The target is a papain C-terminal domain-containing protein (peptidase C1A) from Rotaria.

Target sequence: MPVHIGEKLYKRAPTNDEVALKTLLRKHGPMFIAFNVGNQKSASSLQIDISKIFNSYSSGIFDVPGCNERPLQNHAMLLVGYGHDKITGLDYWKVKNSWSTRWGENGFIRIRRGVNMGGIATNAYYIGSLSLS

Starting minibinder sequence: MSKLEKKFDKFLEEKFEELEDLLKNRKLSKKERKEEVRKRAKALEDFIRLVAKNSKNPKYKRKLKSLAEALKWKIRFLLENL

Structure prediction before any mutation:
């Protein structure tokens, strides 16, 4: 993610720390994250499978075994919220994708929270200004 | 980065600080702060997207588009939680 525009504007979240990620989101609002969306052209069957599942995602909580194993983090998205789903019993992150409102849940994806799914906390950034005290 | 890009980055930092000061301005009512921030942030978002559209540097264009989107959602977040 980090391009050198406005270096004072962007700060890095502690690596792989979803507790810190939640705290920073609550204070600073939306955060840039990098995520493993797989790779259709990879030699890895796991990366191919991840890409098929992510590309066809339509609803629910994204919870793909192996997606957090040495994640590729090949797609930037905007982390905008979090929650808990009583039906599945899973905590989740609410993330905005840039592909279309027809993809996922009106352009959003809910991603299982607590297991660093897809490397969601590995390369996260936030804007330090315009924040709640 | 080019000299123009560096100047625009400084402009953006100053505008973010101005919005922050406006949000904290206790001489205005809560309603007045929210409305003025909403208006100015929208204008800033539109301006960032315009500069991105005209940028000849693909990396900078992508950064500005991403920043414009983040600003949109960040202001929405702030106004909902004030």
């Amino acid at each position: 993610m980090p391009v050198h525009i406005g270096e004072k504007l962007y700060k890095r979240a502690p690596t792989n720390d979803e507790v810190a990620l939640k705290t920073l989101l609550r204070k600073h609002g939306p955060m840039f994250i990098a995520f493993n969306v797989g790779n259709q052209k990879s030699a890895s069957s796991l990366q191919i499978d991840i890409s098929k599942i992510f590309n066809s995602y339509s609803s629910g909580i994204f919870d793909v075994p192996g997606c957090n194993e040495r994640p590729l983090q090949n797609h930037a998205m905007l982390l905008v919220g979090y929650g808990h789903d009583k039906i599945t019993g899973l905590d989740y992150w609410k993330v905005k994708n840039s592909w279309s409102t027809r993809w996922g849940e009106n352009g959003f994806i809910r991603i299982r929270r607590g297991v660093n799914m897809g490397g969601i906390a590995t390369n996260a950034y936030y804007i330090g200004s315009l924040s709640l005290s | 980065m080019s000299k123009l890009e560096k100047k625009f980055d400084k402009f953006l930092e100053e505008k973010f600080e101005e919005l922050e000061d406006l949000l904290k301005n206790r001489k205005l009512s809560k309603k007045e702060r929210k409305e003025e921030v909403r208006k100015r942030a929208k204008a800033l978002e539109d301006f960032i997207r315009l500069v991105a559209k005209n940028s000849k540097n693909p990396k900078y264009k992508r950064k500005l588009k991403s920043l414009a989107e983040a600003l949109k959602w960040k202001i929405r977040f702030l106004l909902e939680n004030l």

All structures and changes in binding described here are computed predictions, and none has been checked by measurement.

What do Lys63Phe and Ser66Ile do to the starting design? Both sit on the binder's third helix, where Lys63 rests against target Val3, His4 and Ile5, and Ser66 against target Met1. The modelled interface improves, and this candidate becomes the incumbent. Phe63 meets target Pro2, Ile5 and Tyr10, while Ile66 reaches the strand residues Phe32 and Ala76. Added nonpolar packing probably helps, though neither mutation can be credited alone.

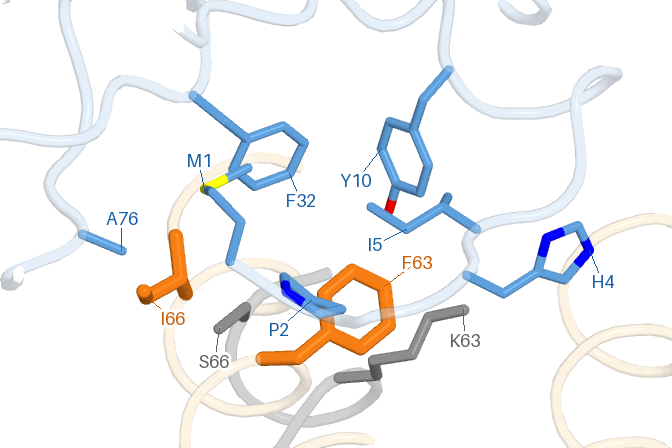
Lys63Phe and Ser66Ile near target Ile5, Tyr10 and Phe32, with old side chains gray, new ones orange and target residues blue. In every panel, a dashed line is a polar contact in that particular model; the text follows the consensus of the predictions, so the two can differ.

How does the incumbent respond to Glu17Lys with Phe77Trp? Glu17, on the first helix, forms a salt bridge with target Lys8, and Phe77, on the third, lies against target Lys27, His28 and Gly29. The calculation finds little difference, so neither mutation is kept. Lys17 has no lasting contact, and Trp77 shifts to target His28, Gly29 and Pro30. The salt bridge looks dispensable, unless the larger ring offsets its loss.

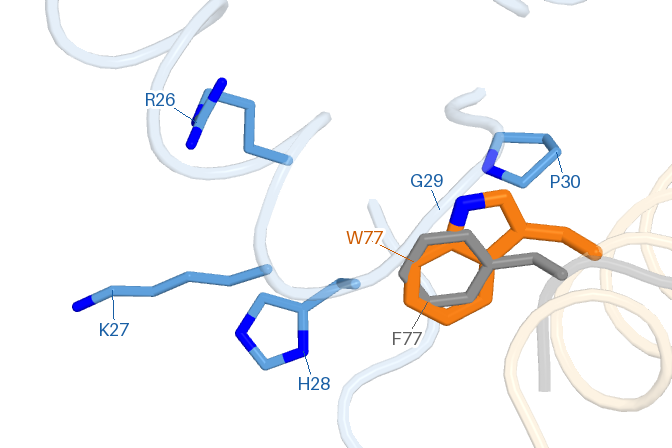
Phe77Trp beside target His28, Gly29 and Pro30.

What about Lys24Glu and Ala70Met? Lys24, on the first helix, touches target Leu132, while Ala70, on the third, faces target Phe32 and Leu78. This candidate scores about level with the incumbent, which stays. Glu24 loses touch with the target, and Met70 adds target Met31 and Ile127. There seems to be room for a longer side chain at 70, but the pair brings no net gain.

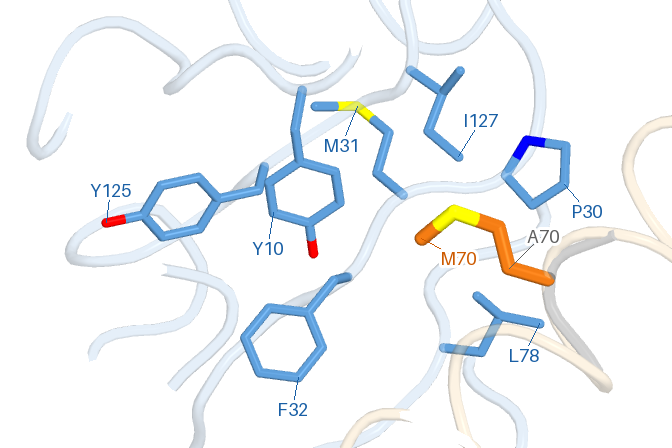
Ala70Met among target Met31, Phe32, Leu78 and Ile127.

Do Asp9Glu and Ile66Phe make a difference? Asp9, on the first helix, only grazes target His4, and Ile66 sits on target Phe32 and Ala76. The modelled interface is essentially unchanged, and both are set aside. Glu9 contacts target Ile5 and hydrogen-bonds to the Gly6 backbone, while Phe66 spreads onto target Met1, Met77 and Leu78. Touching more of the target does not necessarily improve predicted binding.

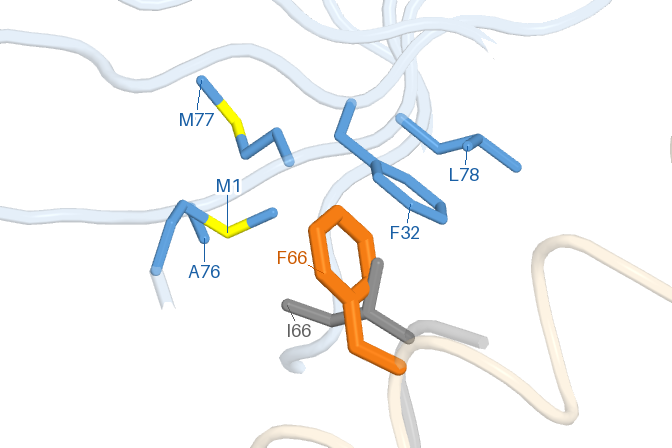
Ile66Phe with target Met1, Phe32, Ala76, Met77 and Leu78.

What follows from Glu20Asp and Lys24Phe? Glu20, on the first helix, leans on target Leu130 and hydrogen-bonds to the Ser131 backbone, next to where Lys24 meets target Leu132. The calculation has no real preference, so the incumbent stands. The shorter Asp20 bonds to the backbone of target Leu130 instead, and Phe24 just brushes Ser131. Keeping a backbone hydrogen bond to this loop may be why the pair is tolerated.

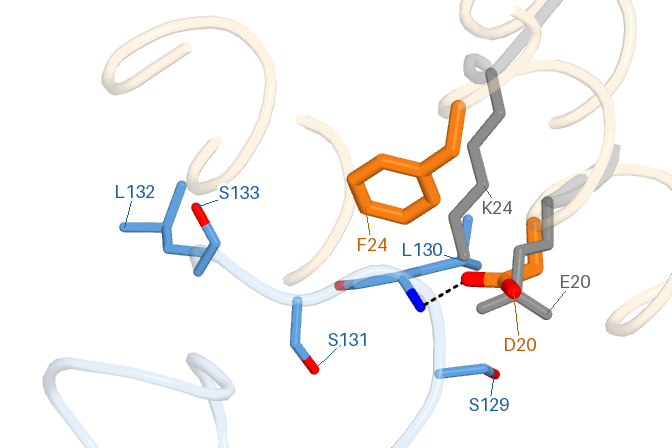
Glu20Asp and Lys24Phe along target Leu130, Ser131 and Leu132.

How do Glu20Lys and Leu78Arg fare? Glu20 holds target Leu130 and Ser131, and the binder's Leu78, on the third helix, nestles against target Leu130 and Leu132. The candidate scores far below the incumbent and is dropped. No reliable bound arrangement emerges, so there are no new contacts to inspect. Putting a charge between two leucines could be costly, as could reversing the charge at 20.

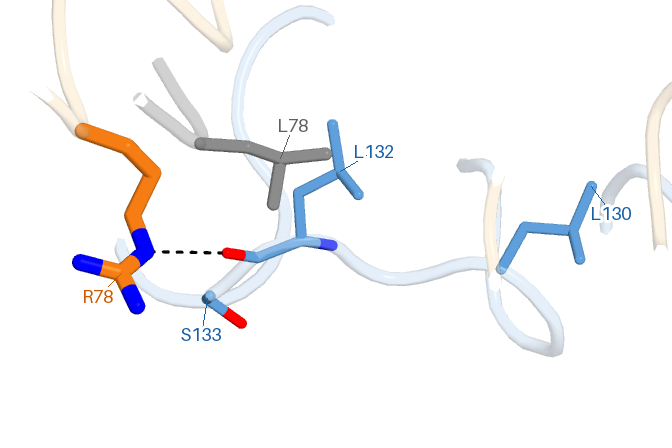
Leu78Arg near target Leu130 and Leu132.

And if Glu20Tyr is paired with Leu67Tyr? Glu20 again starts from its contacts with target Leu130 and Ser131, while Leu67, on the third helix, lightly touches target Tyr10 and Phe32. The pair is disfavored by the calculation and discarded. The binder's placement becomes uncertain. Either bulky ring might crowd its surroundings, and Tyr20 might be unable to make the backbone hydrogen bond.

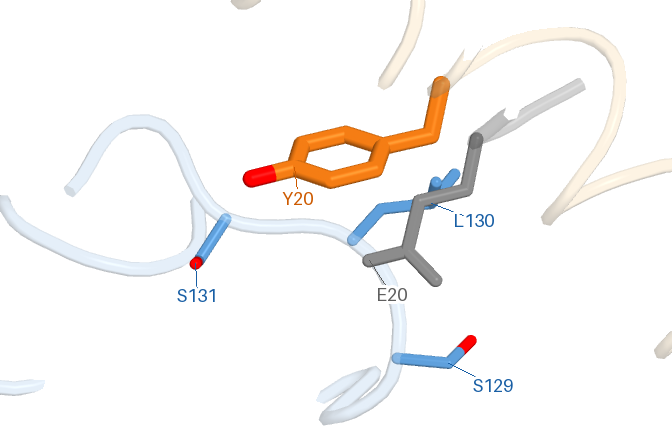
Glu20Tyr beside target Ser129, Leu130 and Ser131.

What happens with Lys74Glu and Phe77Leu? Lys74, on the third helix, hydrogen-bonds to the backbones of target His28, Ile127 and Leu130 and lies against Pro30, Ile127 and Leu130. Phe77 covers target Lys27 through Gly29. The modelled interface deteriorates sharply, and the incumbent is kept. The complex cannot be modelled with confidence. Lysine's ammonium group can donate hydrogen bonds to several backbone carbonyls at once, which glutamate cannot, although the smaller side chain at 77 may also contribute.

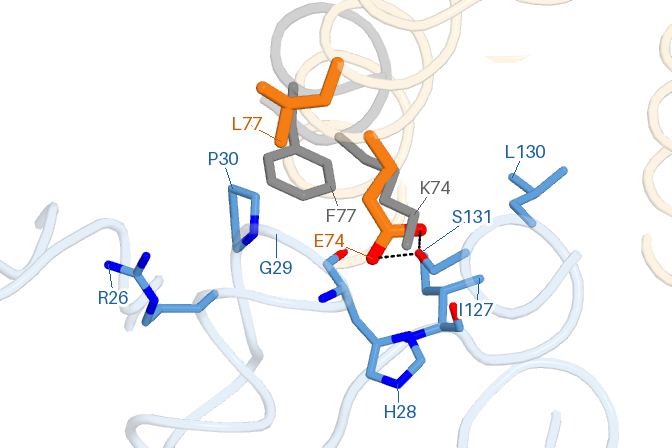
Lys74Glu and Phe77Leu near target His28, Pro30, Ile127 and Leu130.

Where do Leu67Pro and Leu71Ala lead? Both third-helix leucines make only glancing contacts, Leu67 with target Tyr10 and Phe32, and Leu71 with target Leu130. The result scores below the incumbent and is not retained. With no dependable complex to examine, one suspect is the binder's own fold, since proline disrupts helices and alanine may leave a gap in the core.

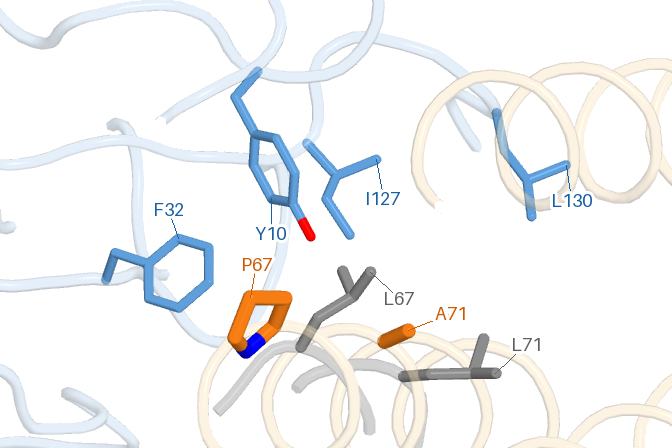
Leu67Pro and Leu71Ala facing target Tyr10, Phe32 and Leu130.

What is the effect of Leu19Glu and Leu23Ile? On the first helix, Leu19 skims target Leu130 and Leu23 presses on target Leu132. The calculation disfavors this candidate, leaving the incumbent in place. The predicted binding position is unreliable. Glutamate may be a poor fit in this greasy neighborhood, and isoleucine's branching may disturb the packing at 23.

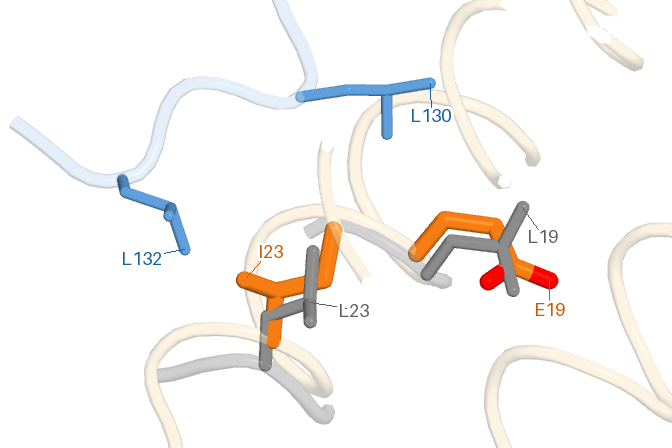
Leu19Glu and Leu23Ile near target Leu130 and Leu132.

How does the design take Phe63Trp with Lys74Leu? Phe63 contacts target Pro2, Ile5 and Tyr10, and Lys74 links the backbones of target His28, Ile127 and Leu130. The pair scores far below the incumbent and goes no further. The model settles on no trustworthy complex. Leucine could mimic lysine's hydrocarbon stem but not its hydrogen bonds, a plausible cause alongside the extra bulk at 63.

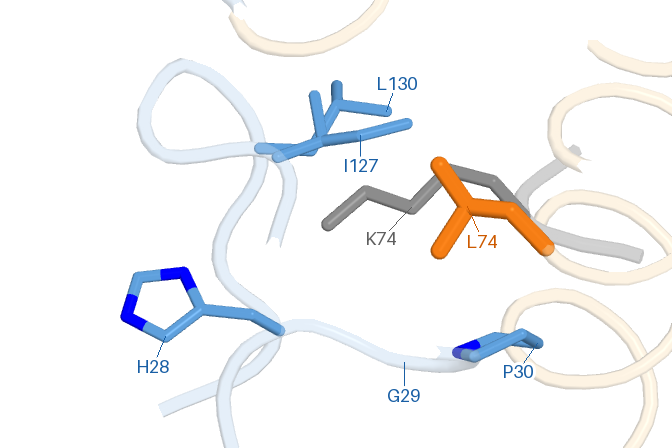
Lys74Leu with target His28, Pro30, Ile127 and Leu130.

What comes of Lys74Val and Phe77Lys? Lys74 makes those same backbone bonds, one helical turn from where Phe77 lies over target Lys27 through Gly29. This candidate is strongly disfavored, and the incumbent remains. Again the binder has no convincing placement. Three different replacements of Lys74 have now accompanied large predicted losses, which points to its hydrogen bonds, although each came with a second mutation.

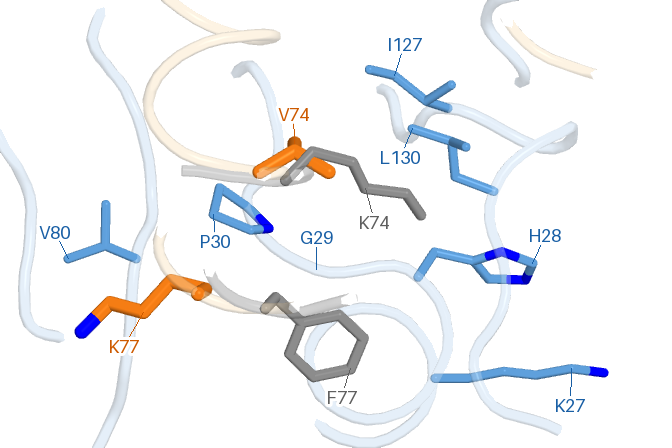
Lys74Val and Phe77Lys near target Lys27, His28, Ile127 and Leu130.

What do Leu12Phe and Ile66Phe bring together? Leu12, on the first helix, makes faint contact with target Leu9, and Ile66 rests on target Phe32 and Ala76. The modelled interface deteriorates, so neither is adopted. Phe12 finds no steady partner on the target, while Phe66 keeps both contacts and adds Met77. Because Phe66 was tolerated alongside Asp9Glu, suspicion falls on Phe12, though the contacts offer no clear explanation.

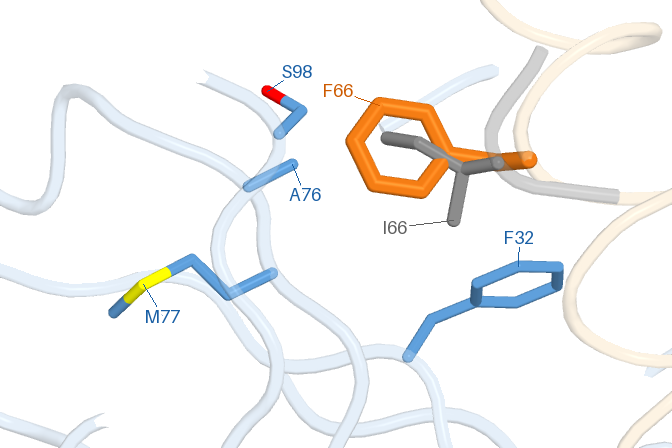
Ile66Phe beside target Phe32, Ala76 and Met77.

How do Glu20Gln and Phe63Ser compare with the incumbent? Glu20 contacts target Leu130 and the Ser131 backbone, while Phe63 sits against target Pro2, Ile5 and Tyr10. This candidate scores far above the incumbent and replaces it. Gln20 preserves both contacts, and Ser63 touches target Val3 and Ile5 and hydrogen-bonds to the His4 backbone. The binder's Asp9 and Lys24 also gain backbone bonds, to target Gly6 and Ser133, and its Tyr60 meets target Ile5.

Serine may let the target's N-terminal segment settle closer, suggesting that the earlier gain owed more to Ile66 than to Phe63. Glutamine, being neutral and able both to donate and to accept hydrogen bonds, may suit the loop backbone better than glutamate. The two effects cannot be separated here.

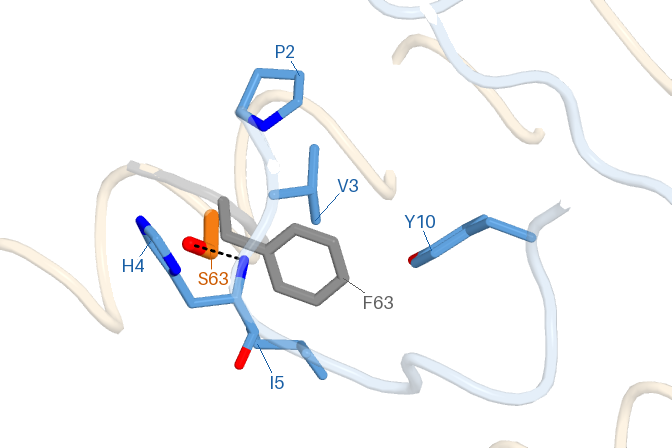
Phe63Ser near target Val3, His4 and Ile5.

What do Lys59Asn and Phe77Trp do in this setting? Lys59, on the third helix, has no persistent target contact, and Phe77 still covers target Lys27 through Gly29. The modelled interface deteriorates greatly, and the incumbent holds. Asn59 likewise stays clear of the target, Trp77 adds target Pro30, and the binder's Ala70 loses target Leu78. These small shifts do not account for so large a drop.

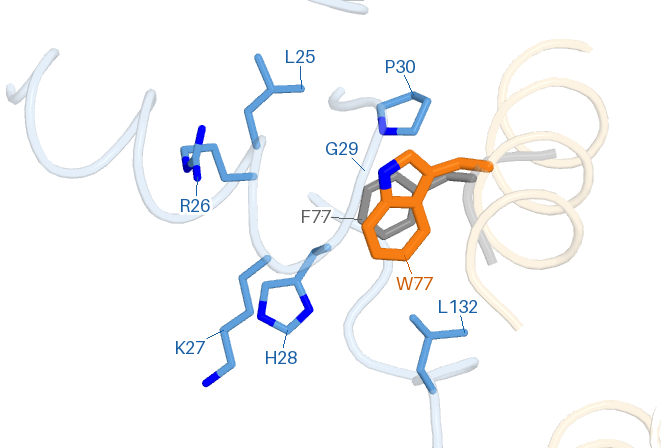
Phe77Trp with target Lys27, His28, Gly29 and Pro30.

And what if Phe77Trp comes with Lys24Arg? Lys24 hydrogen-bonds to the backbone of target Ser133, and Phe77 lies on the same Lys27 to Gly29 stretch. The calculation strongly disfavors the pair, so it is not carried forward. Arg24 only brushes target Ser131 and Ser133, and Trp77 extends to target Pro30 and Leu132. The binder's Ser63 loses its bond to target His4, and Ala70 again loses target Leu78. Tryptophan may nudge the third helix out of position in this incumbent, though it was tolerated in the previous one and was never tried alone.

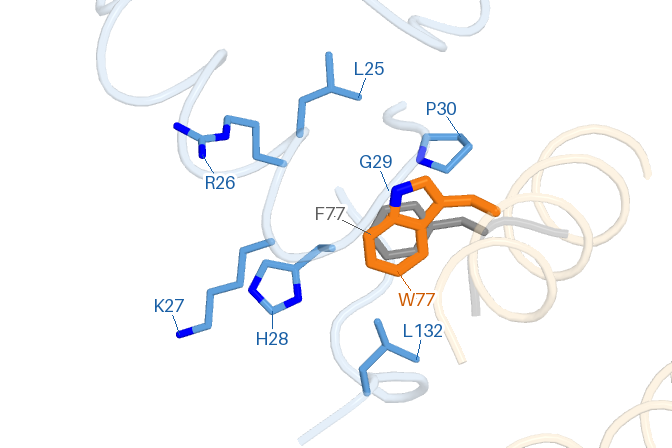
Phe77Trp near target Lys27, His28, Pro30 and Leu132.

The best design overall is the one reached with Glu20Gln and Phe63Ser. It differs from the start by Glu20Gln, Lys63Ser and Ser66Ile, scores far above it, and has a confidently predicted interface.

Final sequence: MSKLEKKFDKFLEEKFEELQDLLKNRKLSKKERKEEVRKRAKALEDFIRLVAKNSKNPKYKRSLKILAEALKWKIRFLLENL

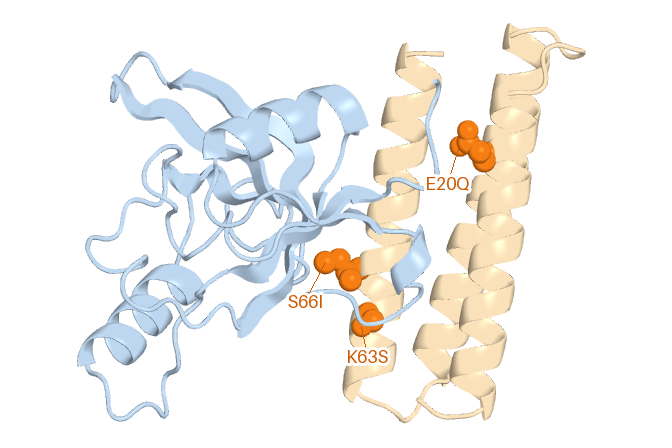
The whole final complex, with the target pale blue, the binder pale orange and side chains that differ from the start as orange spheres.

Against this target, the predictions favor a nonpolar helical face combined with hydrogen bonds to the target's backbone. On the binder's third helix, Ile66 and Ala70 cover target Phe32 and its neighbors, and Trp73 lies against target Pro30, Leu78, Val80, Lys96 and Phe108. Glu69 forms a salt bridge with that same Lys96, and Phe77 covers target Lys27 through Gly29. The binder's Phe16 and Leu78 supply hydrophobic packing around target Leu130. Of these, Phe16, Glu69 and Trp73 were never varied, so their importance is inferred from contacts alone.

For the backbone bonds, the calculations favor lysine at 74, reaching target His28, Ile127 and Leu130, and the combination of neutral glutamine at 20 with small, polar serine at 63. Asp9 and Lys24 add bonds near the target's two ends.

With the caveat that every mutation was tested in a pair, the predictions argue against replacing Lys74, putting charges in place of the leucines at 19 and 78, or introducing proline into the third helix. Extra aromatic bulk at 12, 20, 67 or 77 also never came with a predicted gain.